User: I have a target and a starting binder to work from.
Target, a tetratricopeptide repeat protein from Streptococcus agalactiae: EKGKLIKKKILENNTDIIPKIIEKSPQNLILTSNYNRVNIDKIKNIKNFDKGFELGFPLFEKGEILRKEGEITSAIELFDKARELGYFVPALYDSYAMAFRKIKNYDDEILILQEGIERFKKSTLSSNINPKTIDRWSTRISRAKDLKCK
Starting design, an 88-residue minibinder: MLEKVFNKIKRQIRKVKGLDFSVYAKRAKSLNKEDLLNVIDQFLEKVIEKKGGKISEESEKEIKEILKEAQKLSEEEALEVVKRVSKL

Here is the predicted structure of the unmutated complex.
């Protein structure tokens, strides 16, 4: 009879631990942008993908050449212009992230990839066509957070 | 898989008037697979937009099939799909 009461008390205590573990949130980070790029709601052609692609592609292509040559600040300026015109492909965000990582600007790397994730979720209403892109950017964000906190 | 995906996209595009994707004809070769898949998604989103966001259950099913099948294309196959659509 005593053995049954002891087992009952042990079972009643097991459930309290799991909810608190689930409630713990990720580490809070304060991010401060060092670049003055327009807010997402000021992007031109945001609802006209073809026009944003037409206008932004040459700027993005030039910026990518500059990034590979090591002209990182000039590359980011061209990415900013392409972005503002409505250029919106995964490579834009990948190239931004590489540029910011190169100059160890982890705050802007995280911020721009968060924007990419948000926009891709909204832009592809029923789409799973690029499911690994969001995962790749999420992994890169996690790495940038680690590097920022060294 | 290329032919099947392209024919489904063409079928959806032909259901609406006034779509023009020629902007991609010269630029598609500069895009990697993820960018090409994003362009393919935009083809379908433009079809949905032209229909006022109201598509039949049959078209919705075919669009979902296109999205799943396109993920399995090689980069070269995705490029060819985009090139063919850009010339419709």
């Amino acid at each position: 009879e005593k053995g049954k009461l002891i087992k009952k008390k042990i079972l009643e205590n097991n459930t309290d631990i799991i909810p608190k573990i689930i409630e713990k949130s990720p580490q809070n980070l304060i991010l401060t942008s060092n670049y003055n790029r327009v807010n997402i709601d000021k992007i031109k052609n945001i609802k006209n993908f073809d026009k944003g692609f037409e206008l932004g592609f040459p700027l993005f292509e030039k910026g990518e050449i500059l990034r590979k040559e090591g002209e990182i600040t000039s590359a980011i300026e061209l990415f900013d212009k392409a972005r503002e015109l409505g250029y919106f492909v995964p490579a834009l965000y990948d190239s931004y992230a590489m540029a910011f990582r190169k100059i160890k600007n982890y705050d802007d790397e995280i911020l721009i990839l968060q924007e990419g994730i948000e926009r891709f979720k909204k832009s592809t209403l029923s789409s799973n066509i690029n499911p690994k892109t969001i995962d790749r950017w999420s992994t890169r964000i996690s790495r940038a957070k680690d590097l920022k906190c060294k | 898989m290329l032919e099947k995906v392209f024919n489904k996209i063409k079928r959806q595009i032909r259901k609406v008037k006034g779509l023009d994707f020629s902007v991609y004809a010269k630029r598609a070769k500069s895009l990697n697979k993820e960018d090409l898949l994003n362009v393919i998604d935009q083809f379908l989103e433009k079809v949905i937009e032209k229909k006022g966001g109201k598509i039949s259950e049959e078209s919705e099913k075919e669009i979902k099939e296109i999205l799943k099948e396109a993920q399995k294309l090689s980069e070269e196959e995705a490029l060819e799909v985009v090139k063919r659509v850009s010339k419709l």
Where does the binder sit?

Model: Everything here, structures and binding effects alike, is computed; nothing has been measured. In the model, binder helices 2 and 3 do most of the work, with help from helix 4. The target offers a greasy helical patch (Phe49, Phe53, Phe57) edged with acids (Asp50, Glu54, Glu61), a pocket around Pro90 with Asp94, Thr133 and Arg136, and a loop from Ser123 to Asn130. Binder Tyr24 packs on the phenylalanines, Glu34 pairs with Arg136, and Leu37 and Leu67 cover Ile129. Swaps below are all in the binder.

User: First round. Does predicted binding rise after Arg27→Met, Ser30→Leu and Leu31→Ile?

Model: No, it is predicted to fall, so the starting design stays the current lead. Arg27 and Ser30 are on helix 2, and Leu31 is in the loop after it. Met27 still packs on the target's Phe53 and Phe57, Leu30 still meets Phe57, and Ile31 adds Phe57 to Phe53. The contacts survive, so they don't explain the drop.

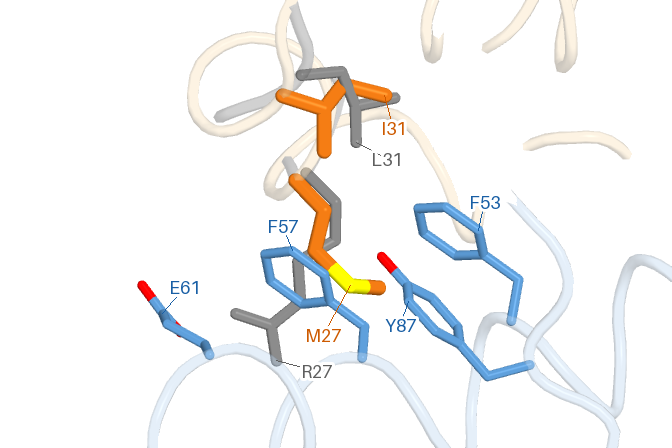
Arg27→Met and Leu31→Ile, with target residues Phe53, Phe57, Glu61 and Tyr87; old side chains are gray, new ones orange and the target's blue. Only one of the repeated predictions is pictured each time, with dashes for its possible hydrogen bonds; a bond that most other predictions lack is treated as absent in the text.

User: Might Leu31→Met, Asp35→Glu and Ala70→Ile be expected to bind more poorly than the current lead?

Model: Yes, far more poorly, and none is kept. In the lead, Leu31 packs on the target's Phe53, Asp35 on helix 3 packs on Val89 and Ala91 and hydrogen-bonds to Ala91's backbone, and Ala70 on helix 4 sits against Ile129. The model finds no dependable placement for the variant, so its new contacts can't be read. Extra bulk at Ala70 may be one problem, but the three swaps can't be separated.

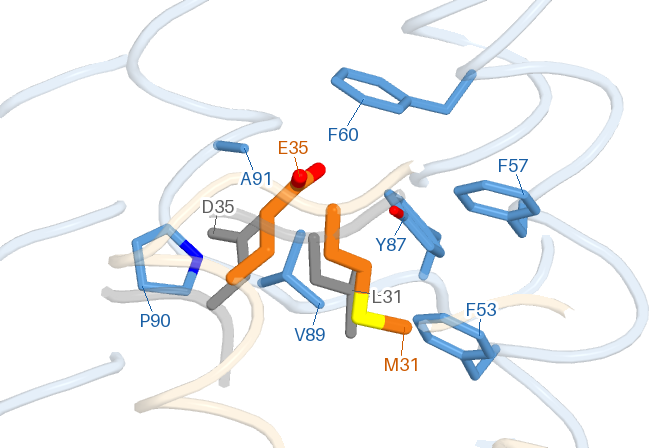
Asp35→Glu and Leu31→Met, beside target residues Phe53, Val89, Pro90 and Ala91.

User: True or false: Ser30→Pro, Asp35→Glu and Glu45→Asp together are predicted to bind less tightly than the current lead.

Model: True, and by a wide margin; the lead is unchanged. Ser30 packs on the target's Phe57, Asp35 holds Ala91's backbone, and Glu45 on helix 3 only grazes Ser123, Thr124 and Leu125. Again the modelled position is too uncertain to interpret. Proline tends to disrupt helices, which may hurt at position 30.

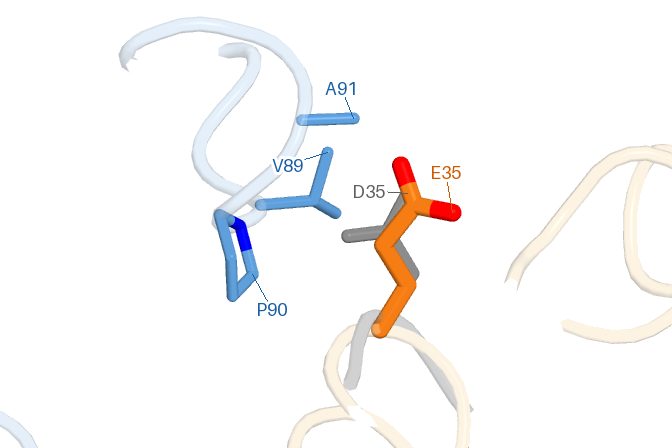
Asp35→Glu, with target residues Val89, Pro90 and Ala91.

User: Is the pair Leu37→Tyr and Asp41→Lys neutral for predicted binding?

Model: No, it is strongly detrimental, and the lead stands. Both residues are on helix 3, where Leu37 packs on the target's Ile129 and Asn130, and Asp41 on Ile129. Tyr37 merely brushes Asn128, and Lys41 holds nothing steadily. The whole binder shifts, and Leu67 and Gln71 lose Ile129 too. Tyrosine may be too large for leucine's place, though lysine could share the blame.

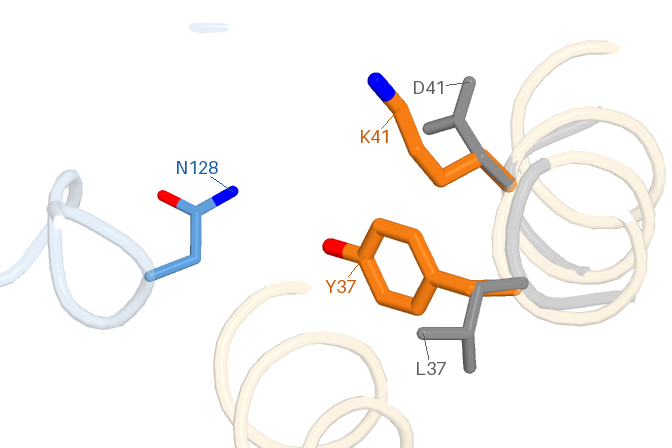
Asp41→Lys and Leu37→Tyr, with target residue Asn128.

User: Next round: Leu31→Ala, Glu34→Gln and Gln42→Arg. Does predicted binding rise?

Model: No, it falls a long way, and none is carried forward. Glu34, on helix 3, packs on the target's Pro90, hydrogen-bonds to Thr133 and forms a salt bridge with Arg136, despite lying near the like-charged Asp94. Leu31 covers Phe53, and Gln42 packs on Phe49. The variant has no reliable placement. Glutamine carries no charge to pair with Arg136, a likely cost among three.

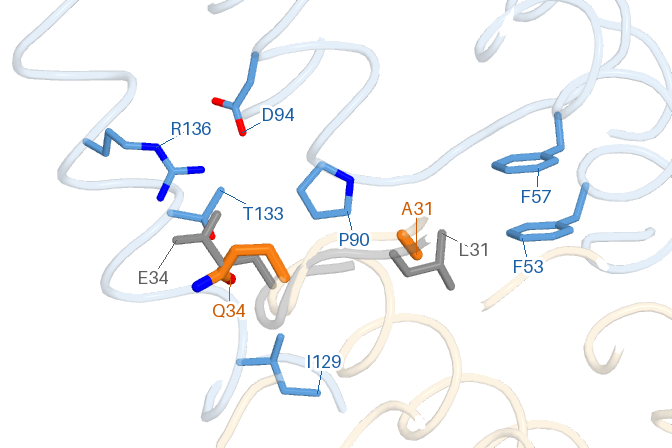
Glu34→Gln and Leu31→Ala, with target residues Phe53, Pro90, Thr133 and Arg136.

User: Might Arg14→Lys with Val23→Gly be expected to bind more poorly?

Model: Yes, poorer binding is predicted, so the lead is kept. Arg14, on helix 1, touches no target residue steadily, and neither does Lys14. Val23, on helix 2, packs on the target's Glu54, and Gly23 loses that contact. Glycine has no side chain to cover the surface, which probably accounts for some of the loss.

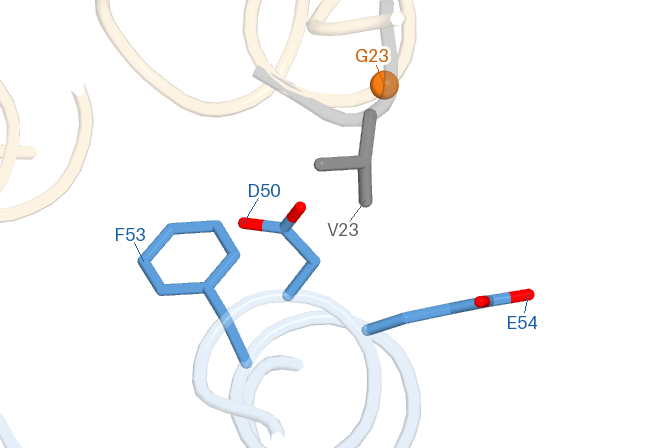
Val23→Gly, with target residues Asp50, Phe53 and Glu54.

User: True or false: Phe21→Trp, Val39→Pro and Ala70→Glu are predicted to bind less tightly than the current lead.

Model: True, much less tightly, and the lead stays. Phe21, in the loop before helix 2, lightly touches the target's Asp50; Val39, on helix 3, packs on Phe49; Ala70 packs on Ile129. The variant's own contacts are unresolved. Proline within helix 3 is a plausible culprit, but not a proven one.

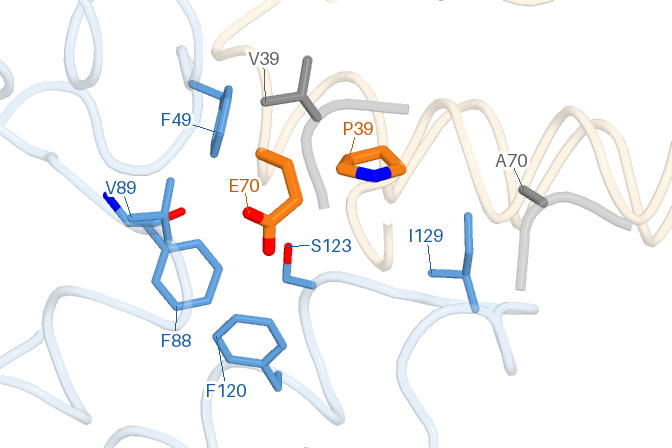
Val39→Pro and Ala70→Glu, with target residues Phe49, Ser123 and Ile129.

User: Is Glu34→Asp with Glu45→Lys a neutral change in predicted binding?

Model: No, it's beneficial, and both swaps carry forward into a new lead. Asp34 keeps every contact Glu34 had: Pro90, Thr133, the salt bridge with Arg136 and the nearness to Asp94. Lys45 goes from grazing the target's loop to packing on Leu125 and hydrogen-bonding to Ser123's backbone. Asp41 also gains a hydrogen bond to Leu125's backbone, while Leu37 lets go of Ile129. The new loop contacts probably help, though the swaps were not tested apart.

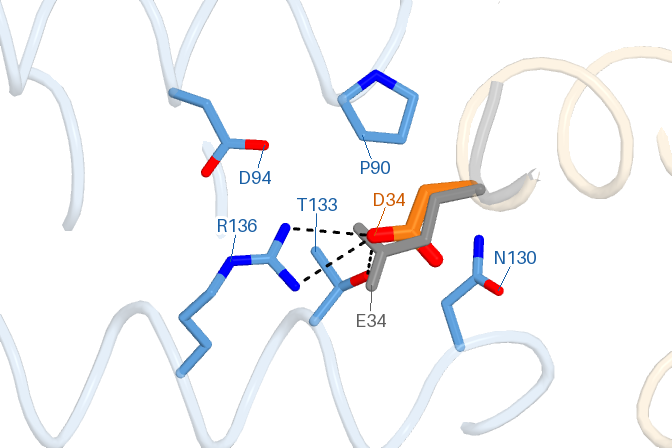
Glu34→Asp, with target residues Pro90, Asp94, Thr133 and Arg136.

User: On that lead, does predicted binding rise after Asp20→Leu, Arg27→Tyr and Gln71→Phe?

Model: No, it drops steeply, and the lead holds. Asp20, in the loop before helix 2, just touches the target's Asp50. Arg27 packs on Phe53 and Phe57. Gln71, on helix 4, packs on Ile129 and hydrogen-bonds to the backbones of Asn128 and Ile129. No trustworthy pose emerges for the variant. Phenylalanine's side chain cannot make hydrogen bonds like glutamine's, which may contribute.

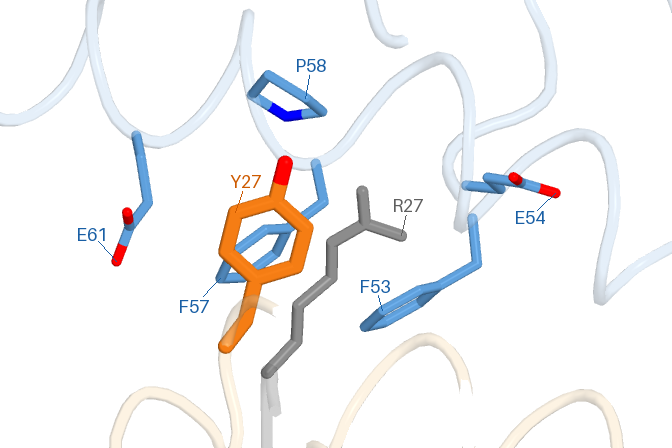
Arg27→Tyr, with target residues Phe53, Glu54, Phe57 and Glu61.

User: Might Asp20→Tyr with Leu44→Thr be expected to bind more poorly?

Model: Yes, far more poorly, and neither is kept. Both positions are marginal: Asp20 skims the target's Asp50, and Leu44, on helix 3, skims Leu125. With so little contact to lose and no clear placement for the variant, the interface doesn't explain the size of the fall.

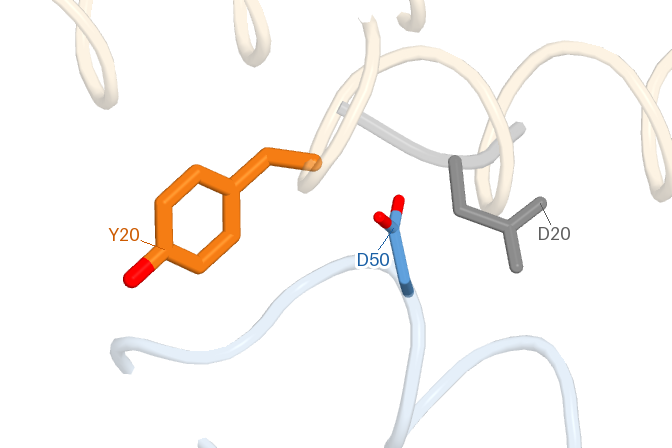
Asp20→Tyr, with target residue Asp50.

User: True or false: Val23→Arg, Gln42→Trp and Gln71→Phe are predicted to bind less tightly than the current lead.

Model: True, by a large margin; the lead is unchanged. At stake are Val23's packing on the target's Glu54, Gln42's on Phe49, and Gln71's hydrogen bonds to the loop backbone. What replaces them can't be read from the model. Tryptophan's bulk may not fit at position 42, but any of the three could be responsible.

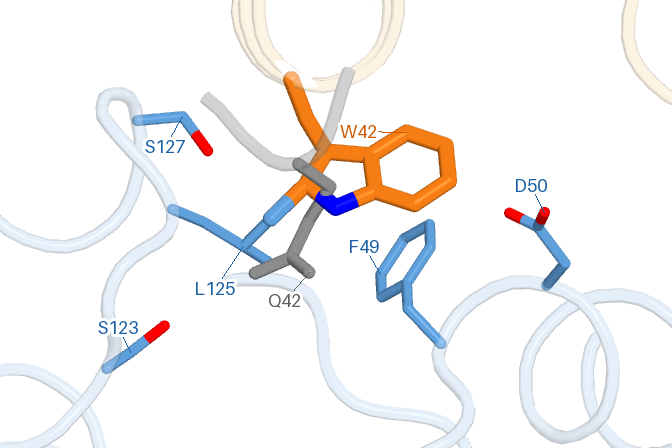
Gln42→Trp, with target residues Phe49, Asp50, Ser123 and Leu125.

User: Is Asp34→Ile with Lys45→Thr neutral?

Model: No, it is predicted to be detrimental, so Asp34 and Lys45 stay. Ile34 still packs on the target's Pro90 but loses Thr133 and the salt bridge with Arg136. Thr45 gives up Ser123's backbone and barely reaches Lys7 and Leu125. Leu37 regains Ile129 but loses Asn130, and Asn38 loses Phe120. An uncharged side chain can't pair with Arg136, which likely explains part of the loss.

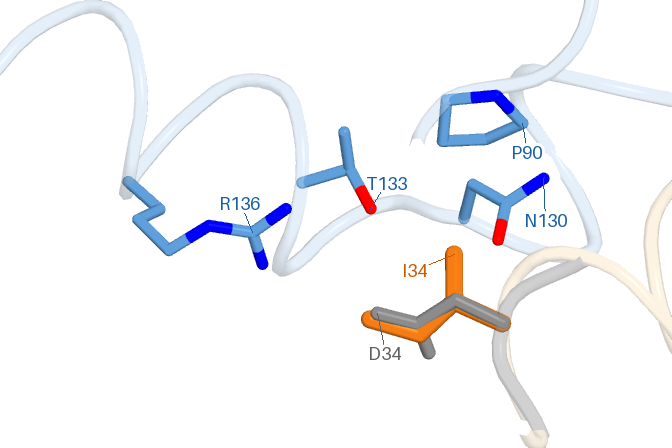
Asp34→Ile, with target residues Pro90, Asn130, Thr133 and Arg136.

User: Does predicted binding rise after Ser30→Arg, Asp41→Asn and Ala78→Leu?

Model: Yes, it rises, and all three join the new lead. Arg30 keeps Phe57 and adds packing and a salt bridge with the target's Glu61. Asn41 keeps Leu125's backbone and gains Ser123's, though it gives up packing on Leu125 and Ile129. Gln42 and Lys45 now hydrogen-bond to Ser123, and Leu67 reaches Ser126, while Leu37 loses Asn130. Residue 78, on helix 5, makes no steady contact before or after. Arginine's charge suits Glu61, a likely contributor.

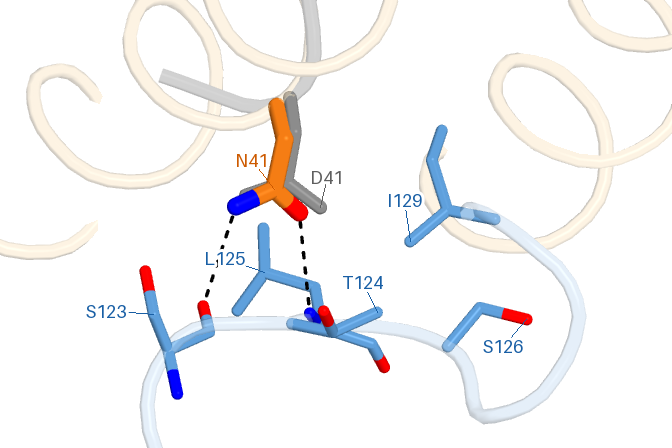
Asp41→Asn, with target residues Ser123, Thr124, Leu125 and Ile129.

User: Might Arg30→Gln, Gln42→Asn and Ile48→Phe be expected to bind more poorly?

Model: Yes, much more poorly, and none is kept. Gln30 still packs on the target's Phe57 but has a hydrogen bond to Glu61 instead of a salt bridge. Asn42 keeps Phe49 and loses Ser123. Phe48, on helix 3, loses Ile48's packing on Leu125. Asp34 gains Asn130, but Asn41 and Lys45 each drop a hydrogen bond to Ser123, and Leu67 leaves Leu125. The weakened hold on the loop probably matters, whichever swap causes it.

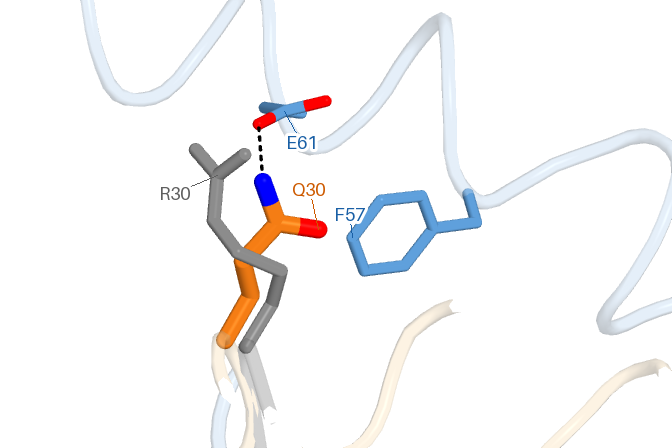
Arg30→Gln, with target residues Phe57 and Glu61.

User: True or false: Leu44→Met, Lys46→Asp and Ile48→Val are predicted to bind less tightly than the current lead.

Model: True, far less tightly, and the lead remains. On helix 3, Lys46 forms a salt bridge with the target's Asp50, Ile48 packs on Leu125, and Leu44 only brushes Leu125. The variant's placement is unclear. Aspartate at 46 would set like charges near each other, a probable penalty.

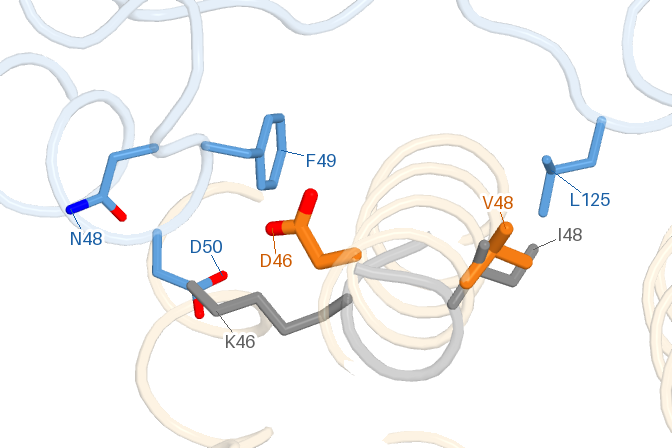
Lys46→Asp and Ile48→Val, with target residues Phe49, Asp50 and Leu125.

User: Is Arg30→Ser with Asn41→Glu neutral?

Model: No, it is predicted to be detrimental, and neither is adopted. Ser30 keeps the target's Phe57 but loses Glu61. Glu41 packs on Leu125 but loses the hydrogen bonds to the backbones of Ser123 and Leu125. Val39 gains Phe53 and Lys64 gains Leu125, while Leu67 loses Ser126. Losing the salt bridge to Glu61 is a likely part of the cost.

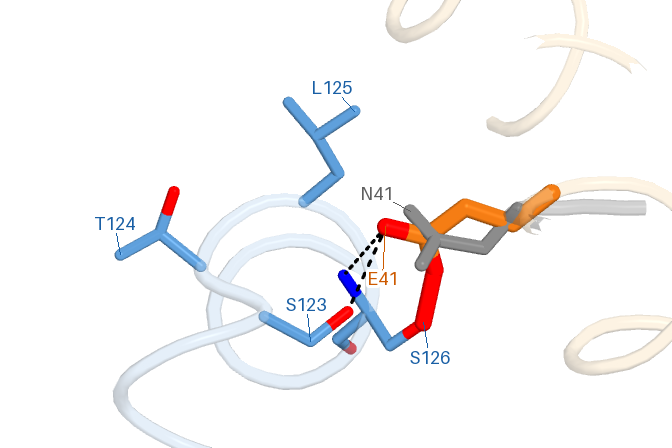
Asn41→Glu, with target residues Ser123, Thr124, Leu125 and Ser126.

User: So which design ends up best?

Model: The lead set by Ser30→Arg, Asp41→Asn and Ala78→Leu, which also carries Glu34→Asp and Glu45→Lys. It is predicted to bind better than the start.
Final design: MLEKVFNKIKRQIRKVKGLDFSVYAKRAKRLNKDDLLNVINQFLKKVIEKKGGKISEESEKEIKEILKEAQKLSEEELLEVVKRVSKL

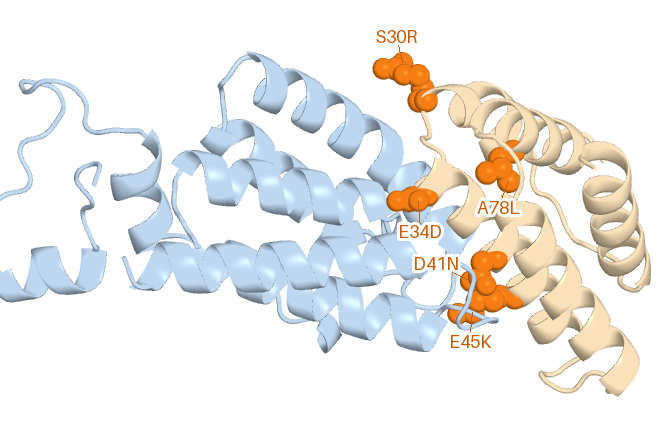
The whole final complex, target pale blue and binder pale orange, with side chains that differ from the start as orange spheres.

User: What does this target want from a binder?

Model: Every round combined swaps, so these are leanings in the predictions, not proofs. At position 34 they favor a short acid for Arg136 and Thr133; glutamine and isoleucine both came with losses. At 30 they favor arginine, which reaches Glu61 while covering Phe57; leucine, proline, glutamine and serine all appeared in weaker variants. Lysine suits 45, by the Ser123–Leu125 loop, and 46, opposite Asp50.

Polar side chains that hold the loop's backbone look valuable: asparagine at 41 and glutamine at 71. Keep Gln42 for Phe49 and Ser123, and Asp35 for Ala91's backbone. Keep the modest greasy residues too: Val23, Leu31, Leu37, Val39 and Ile48, with small Ala70 against Ile129. Every replacement tried at these sites came with a loss.

Avoid proline in helices 2 and 3, acids facing Asp50, and large aromatics at 37, 42 or 71. Be wary even where contact is slight, as at 20 and 44: changes there also accompanied large predicted losses that the contacts don't explain.